# Mutations of a minibinder against sigma factor 70 region 4

The binder covers a mostly helical surface on the target, an RNA polymerase sigma factor 70 region 4 type 2 domain-containing protein. Small nonpolar residues share this surface with basic side chains and a cluster of glutamates.

Target sequence: MRFVDVKRIALYYKAIPGMLHLLRQERAELEEEYNGLGSTAADGTPHGSSPGKPTEELGLRALENGTGERLAQIAEQERVLLEDQAVIRVCLDGLNSKYKQLVLMRYVRGYSWAKIGVRLGTPDSTARSWHERAMERLGEALEETPDHRGLAGRASRART

Starting binder, 64 residues: MTFEEILKKVAKENEDETDPAKVVKKMNKATSEYIKETGKSEDELEKTLSKAIRALMRSYRENQ

The predicted pose of the binder on its target:
């Protein structure tokens, strides 16, 4: 796997928790809007007063307004992000301890090379050599995953 | 038993496991125990561990 793709995947791994948070916020907002629709309908809106169960009728209105479709999209996007996170985590956990720590410090925690060198107790030239080897090993593990090309594509589109 | 044989044993004992993360955790635990018992460094074991992890991931891909 090319270094640029491995780097994008490492940065994508950093971004996944924030992306999940935003999706969960959007779900909460949609659910509040749905409850507000139900509250408005329960407050005597004439079109909400058919003989059936009000809750079932409000559910049908949410589907007609595209809320149900967006909630389904959010659930699917969350499923993909969680699967990608799990795949990347397994590959990171397969690295030796110092390579895993180096990748996480550099690409997830955003540490400078100076800070990485201090934390690992190593000179600059050694840290750069470990970085090259760590990214090579990570790329080799990622290539063995079933959907590594799809993962690389998603990481590229998610770039920050 | 060699480090390679230890990792192959972990893979064999867990061949029915559907979650590769659990097997990787066991391989890392076996690695830590081997270092403690033998005094070898992680650097000496890195290539052998990497080879075992790639073989593990390949086996899960091929069984999908």
């Amino acid at each position: 796997m090319r270094f640029v793709d491995v780097k994008r995947i490492a940065l994508y791994y950093k971004a996944i928790p924030g992306m999940l948070h935003l999706l969960r916020q959007e779900r909460a907002e949609l659910e509040e809007e749905y409850n507000g629709l139900g509250s408005t309908a329960a407050d005597g809106t004439p079109h909400g007063s058919s003989p059936g169960k009000p809750t079932e009728e409000l559910g049908l209105r949410a589907l007609e307004n595209g809320t149900g479709e967006r909630l389904a999209q959010i659930a699917e996007q969350e499923r993909v992000l969680l699967e990608d996170q799990a795949v990347i985590r397994v590959c990171l956990d397969g690295l030796n301890s110092k390579y895993k720590q180096l990748v996480l410090m550099r690409y997830v925690r955003g540490y400078s090379w100076a800070k990485i060198g201090v934390r690992l107790g190593t000179p600059d030239s050694t840290a750069r050599s470990w970085h090259e080897r760590a990214m090579e090993r990570l790329g080799e593990a990622l290539e063995e995953t079933p959907d590594h090309r799809g993962l690389a594509g998603r990481a590229s589109r998610a770039r920050t | 038993m060699t480090f390679e044989e230890i990792l192959k044993k972990v893979a064999k004992e867990n061949e029915d496991e559907t979650d590769p993360a659990k097997v990787v955790k066991k391989m890392n635990k076996a690695t830590s125990e081997y270092i403690k018992e033998t005094g070898k460094s992680e650097d000496e074991l890195e290539k052998t561990l990497s080879k075992a992890i790639r073989a593990l991931m390949r086996s899960y891909r091929e069984n999908q």

The binder's third helix supplies most contacts, from target K98 and R137 to target E140 and E144, while its second helix meets target D93. All structures and binding effects here are computed, and none is measured. Each round mutates the working design, the best so far, and its mutations are carried forward only if they improve on it.

## Round 1: N28V

N28V is predicted to hurt binding severely. In the binder's second helix, N28 forms a hydrogen bond to the backbone of target D93. Valine's side chain cannot make that bond, which may explain why the variant has no reliable docked position.

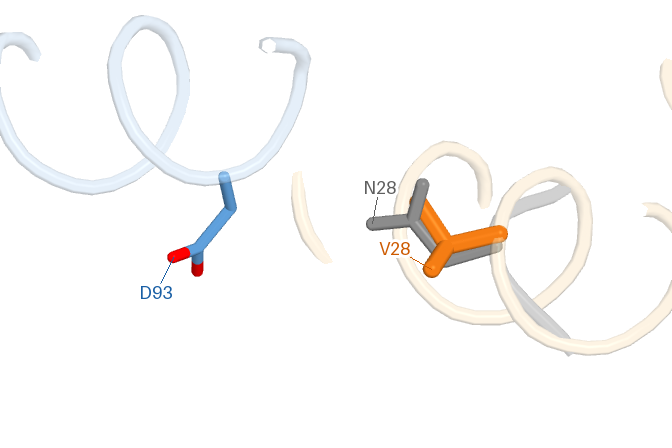
N28V overlaid on the earlier pose near target D93, with the old side chain gray, the new one orange and target residues blue. Throughout, dashed lines are the polar contacts of just the one model drawn; the text counts only contacts that most of the models share.

## Round 2: E42D and E46F

Together, E42D and E46F greatly reduce predicted affinity. In the third helix, E42 hydrogen-bonds to the backbone of target S97, while E46 lies against target Y99 and forms a salt bridge with target R137. Shortening one acid and replacing the other with a ring leaves the binding mode uncertain, and either could be responsible.

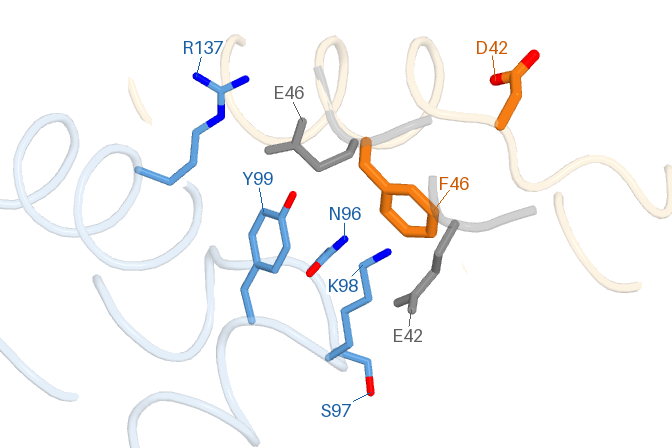
E42D and E46F overlaid on the earlier pose, with target S97, Y99 and R137.

## Round 3: E42T

E42T is expected to leave the binder far less able to bind the target. No dependable complex emerges. Threonine is polar, but probably too short to reproduce the glutamate's hydrogen bond to the backbone of target S97.

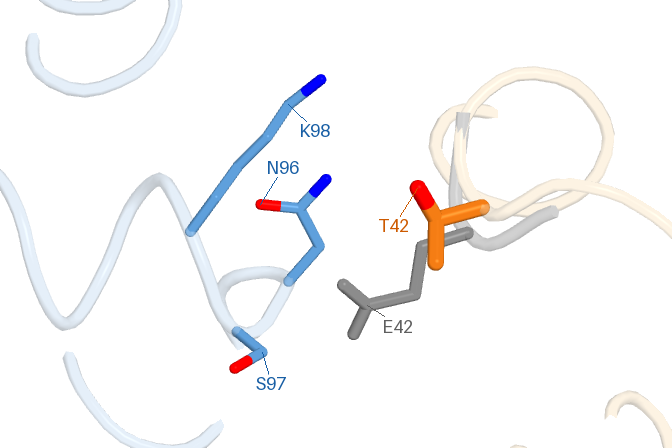
E42T overlaid on the earlier pose, with target N96, S97 and K98.

## Round 4: Q64H

Per the model, Q64H probably lowers affinity sharply. Q64, the binder's last residue, only grazes target P146, yet with histidine there the binder cannot be placed with confidence. So light a contact does not explain the loss.

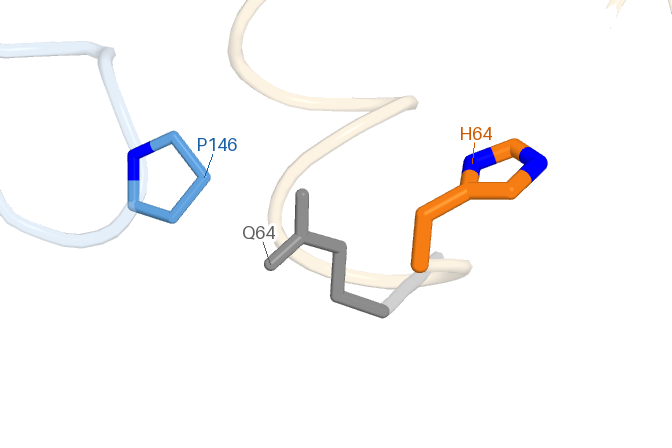
Q64H beside target P146.

## Round 5: E42R and D43G

When E42R and D43G are modeled, the complex is strongly destabilized. E42 bonds to the backbone of target S97 and D43 pairs with target K98, whereas the variant's contacts are unresolved. Arginine may repel that lysine, and glycine removes a charge and may loosen the helix, but their effects cannot be separated.

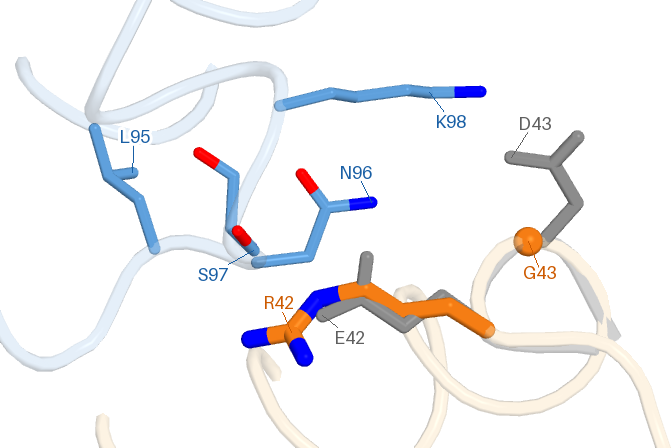
E42R and D43G overlaid on the earlier pose, with target N96, S97 and K98.

## Round 6: R58K

R58K hurts computed binding badly. R58, late in the third helix, rests against target E144 in a salt bridge. Lysine keeps the charge but yields no convincing bound arrangement, suggesting that arginine's reach or its broad guanidinium group matters.

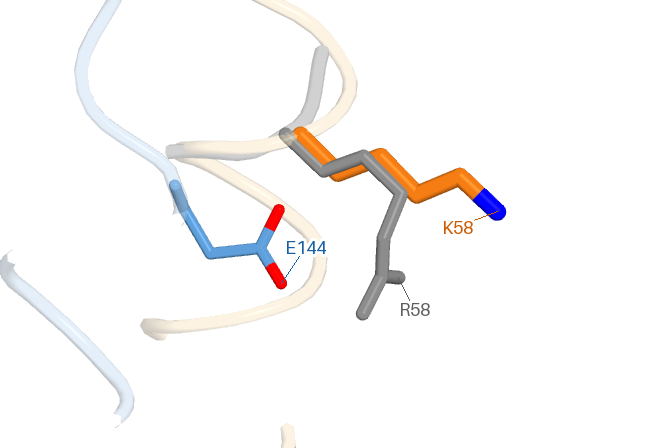
R58K overlaid on the earlier pose, with target E144.

## Round 7: K47D

For the modeled complex, K47D is a strongly affinity-enhancing change. K47, in the third helix, only brushes target R137, whereas aspartate forms a salt bridge with it. The gain likely comes from exchanging a like charge for an opposite one, giving that arginine an acidic partner alongside binder E46. K47D enters the working design.

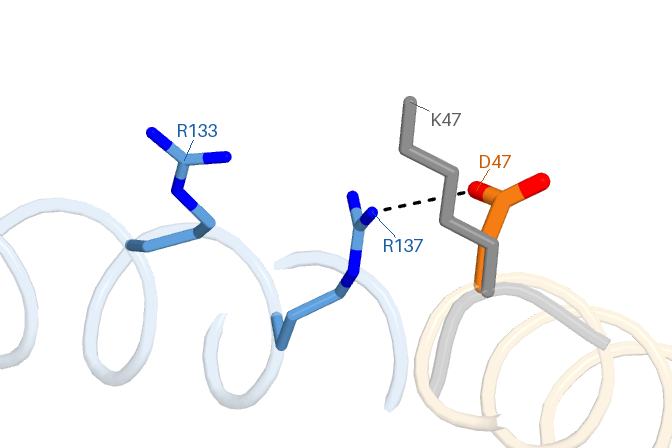
K47D with target R133 and R137.

## Round 8: R54K

The R54K variant is predicted to be much less able to bind. R54, in the third helix, lies along target E140 and E144 and makes a salt bridge with the former. With lysine the docking becomes uncertain, so positive charge alone seems insufficient here too.

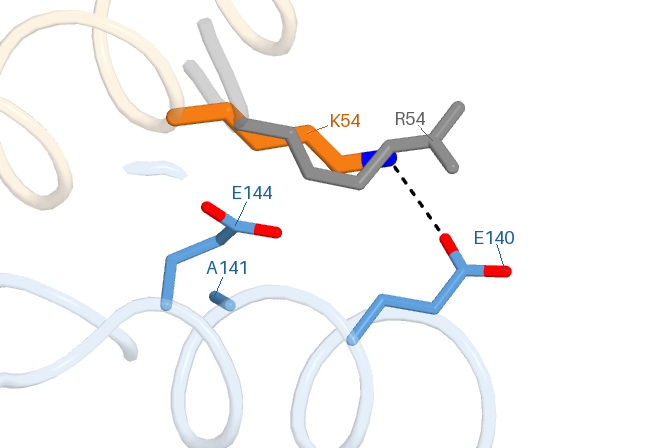
R54K with target E140, A141 and E144.

## Round 9: S50W and I53L

According to the model, S50W with I53L probably lowers affinity a great deal. Midway along the third helix, S50 touches target R137. Tryptophan also reaches target G94, L95, E140 and A141 and hydrogen-bonds to E140, while L53 keeps isoleucine's contact with target G94.

However, binder E46 no longer packs against target R137, and binder R54 shifts its salt bridge from target E140 to E144. The bulky ring may gain contacts at its neighbors' expense, although the leucine could also contribute.

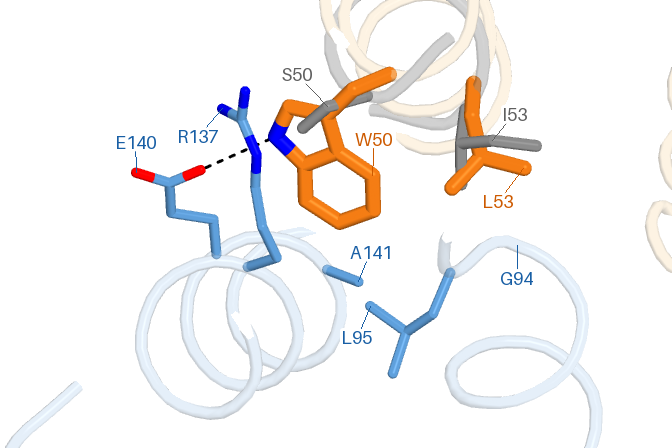
S50W and I53L with target G94, L95, R137, E140 and A141.

## Round 10: D16L

When D16L is modeled, the complex is essentially unaffected. Neither aspartate nor leucine makes lasting contact with the target from this binder loop, consistent with the neutral result. The working design keeps D16.

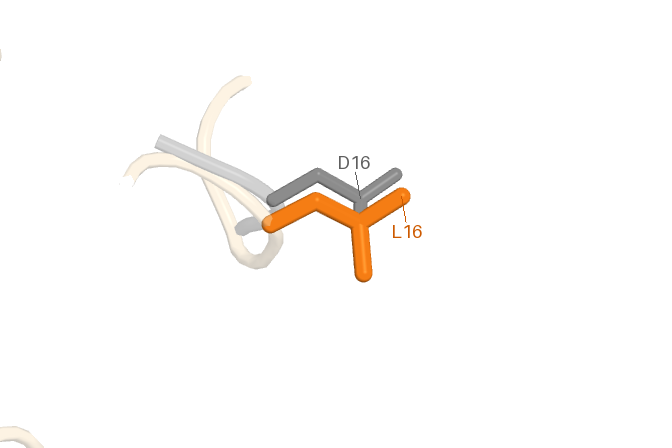
D16L, with no target residue close enough to draw.

## Round 11: F3L

F3L is computed to hurt binding substantially. Neither residue at this first-helix position steadily touches the target. Elsewhere, binder E42 gains contact with target N96 and binder R61 loses contact with target T145. The smaller side chain might alter how the binder's helices pack, but the contacts give no clear explanation.

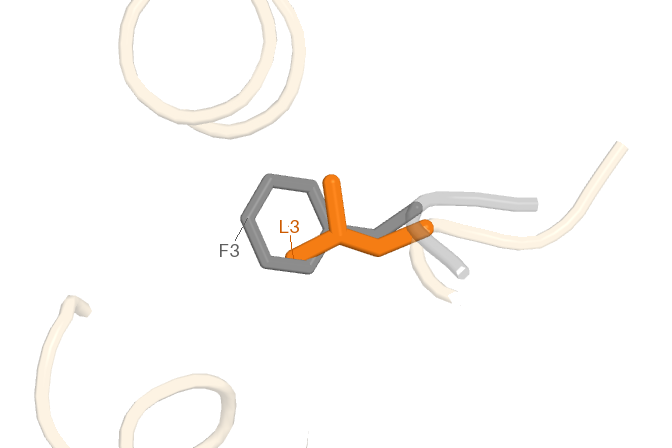
F3L, with no target residue within drawing distance.

## Round 12: E46W and L49Y

E46W with L49Y is predicted to be a strongly affinity-reducing change. E46 contacts target N96 and Y99 and pairs with target R137, while L49, a helical turn away, leans on target N96. The variant has no well-defined placement. Lost charge pairing, crowding by the aromatic rings or both could account for this.

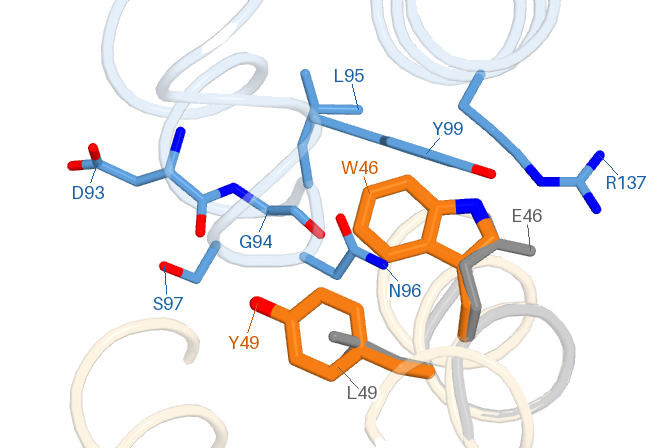
E46W and L49Y overlaid on the earlier pose, with target N96, Y99 and R137.

## Round 13: S50A and N63K

S50A and N63K are expected to leave the binder better able to bind. A50 touches target R137 as serine does, and position 63, at the end of the third helix, has no stable target contact before or after. Binder R54 loses its packing against target E144. Alanine may help by favoring the helix, but neither mutation is tested alone. Both join the working design.

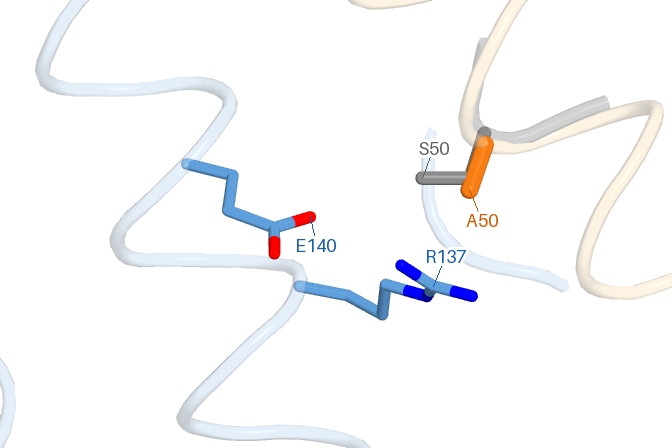
S50A with target R137 and E140.

## Round 14: A21T

In the model, A21T probably lowers affinity steeply. Both residues at this second-helix position just skim target V90, but binder E42 loses its hydrogen bond to the backbone of target S97. The branched threonine may shift the binder enough to disturb that distant bond.

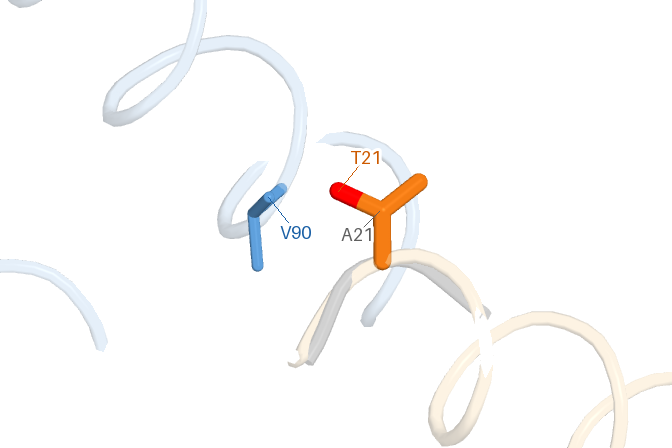
A21T beside target V90.

## Round 15: R54I

Modeling R54I gives a greatly destabilized complex. R54 pairs with target E140 while sitting near the like charge of target R137. Isoleucine would relieve that repulsion, but it cannot form a salt bridge, and no trustworthy docking results. Taken with R54K, this suggests the site favors arginine's shape as well as its charge.

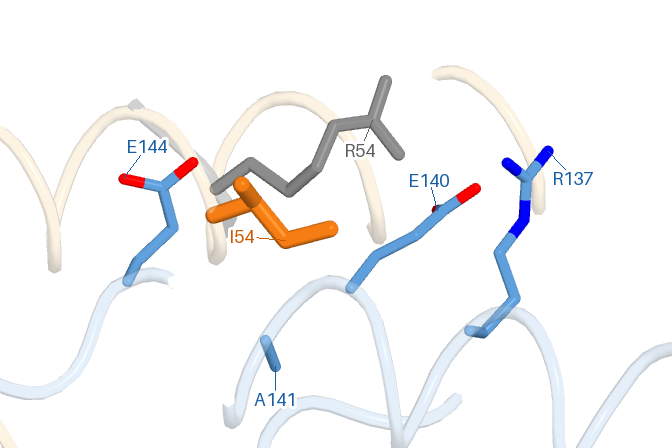
R54I overlaid on the earlier pose, with target R137, E140 and E144.

## Round 16: E42L

E42L does severe harm to predicted binding. E42 sits against target S97 and hydrogen-bonds to its backbone. Leucine offers similar bulk without a polar group, and the binder's position becomes unclear. As with threonine, loss of the bond is a plausible cause.

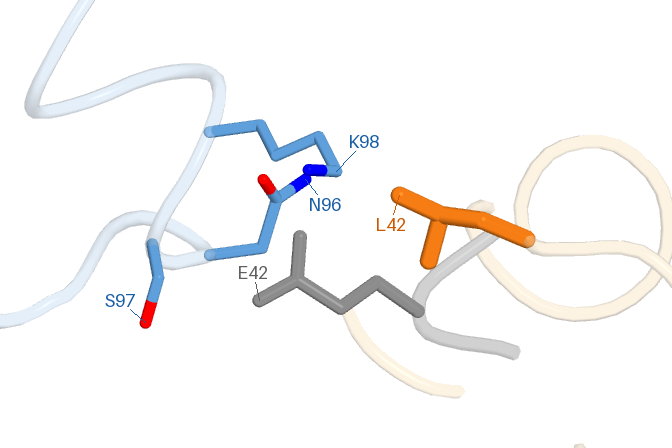
E42L with target N96, S97 and K98.

## Round 17: M57L

In the computed complex, M57L is an affinity-enhancing change. M57, in the third helix, contacts target V90 and E144, and leucine trades the latter for target A141. Binder V24 also gains contact with target V90, and binder R54 regains its packing against target E144. The compact leucine appears to suit this nonpolar patch better, and it is carried forward.

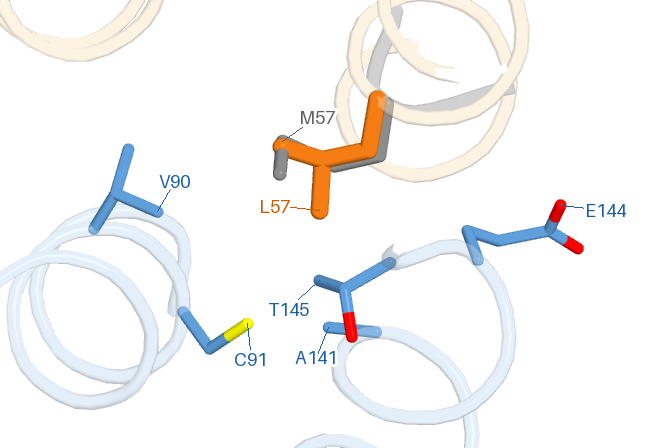
M57L with target V90, A141 and E144.

## Round 18: E46F and I53A

E46F and I53A are predicted to leave the binder far less able to bind. E46 engages target N96, Y99 and R137, and I53 covers target G94, but the variant cannot be reliably positioned. Phenylalanine forfeits the salt bridge and alanine may leave a gap over the glycine, so either could underlie the loss.

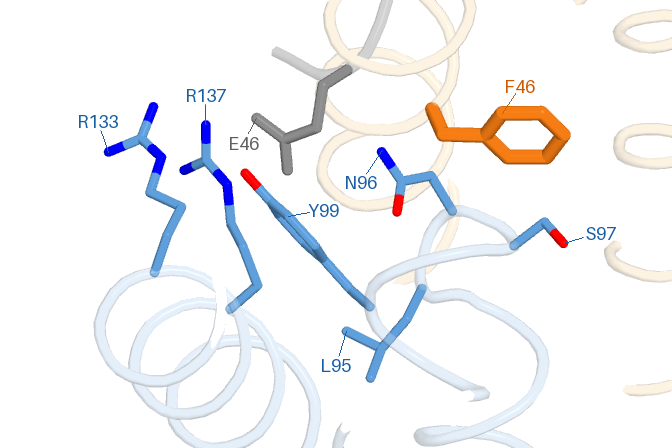
E46F overlaid on the earlier pose, with target N96, Y99 and R137.

## Round 19: A50E

Per the model, A50E probably lowers affinity by a wide margin. A50 sits against target R137, and glutamate there leaves the bound geometry in doubt. Although an acid might pair with that arginine, it may be too large here, or too close to binder E46, binder D47 and target E140.

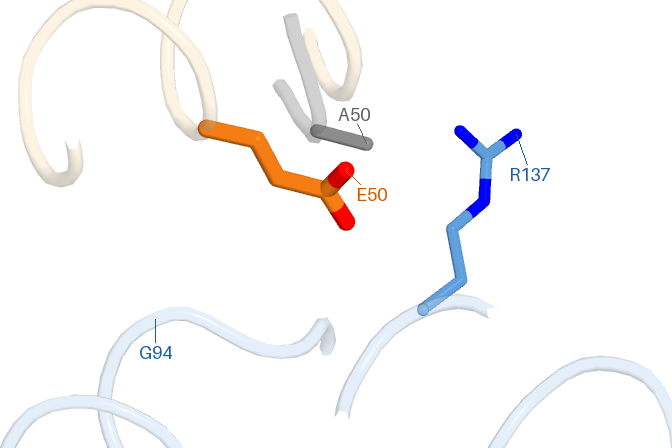
A50E with target G94 and R137.

## The final design and what the target favors

The best design carries K47D, S50A, M57L and N63K. It is predicted to bind far better than the starting design, through a confidently modeled interface.

Final sequence: MTFEEILKKVAKENEDETDPAKVVKKMNKATSEYIKETGKSEDELEDTLAKAIRALLRSYREKQ

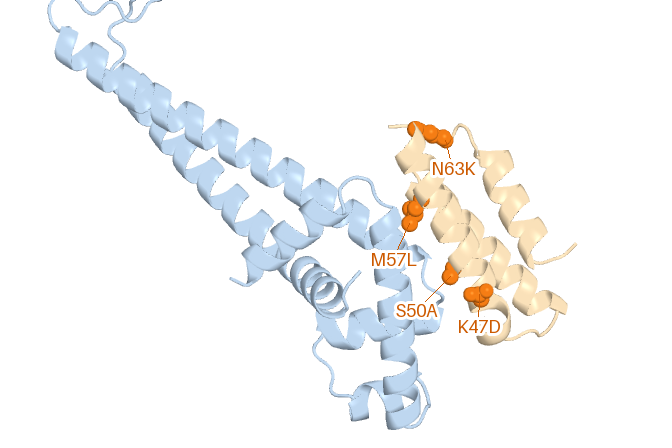
The final complex, with the target pale blue, the binder pale orange and side chains that differ from the start as orange spheres.

The predictions favor a third helix that is acidic at one end, nonpolar in the middle and basic at the other. At the acidic end, binder E42 bonds to the backbone of target S97, D43 pairs with target K98, and E46 and D47 share target R137. In the middle, binder L49, I53 and L57 cover target N96, G94, V90 and A141, with a small residue apparently preferred at binder position 50. At the basic end, binder R54, R58 and R61 meet target E140 and E144. The second helix adds nonpolar packing from V24 and a hydrogen bond from N28 to the target backbone.

The predictions disfavor lysine in place of binder R54 or R58, removal of the hydrogen-bonding groups at 28 and 42, and glutamate at 50. Aromatic residues at 46, 49 and 50 also fare poorly, though they appear only in paired mutations. Even binder F3, A21 and Q64, with little or no target contact, are predicted to do much better than the replacements tried.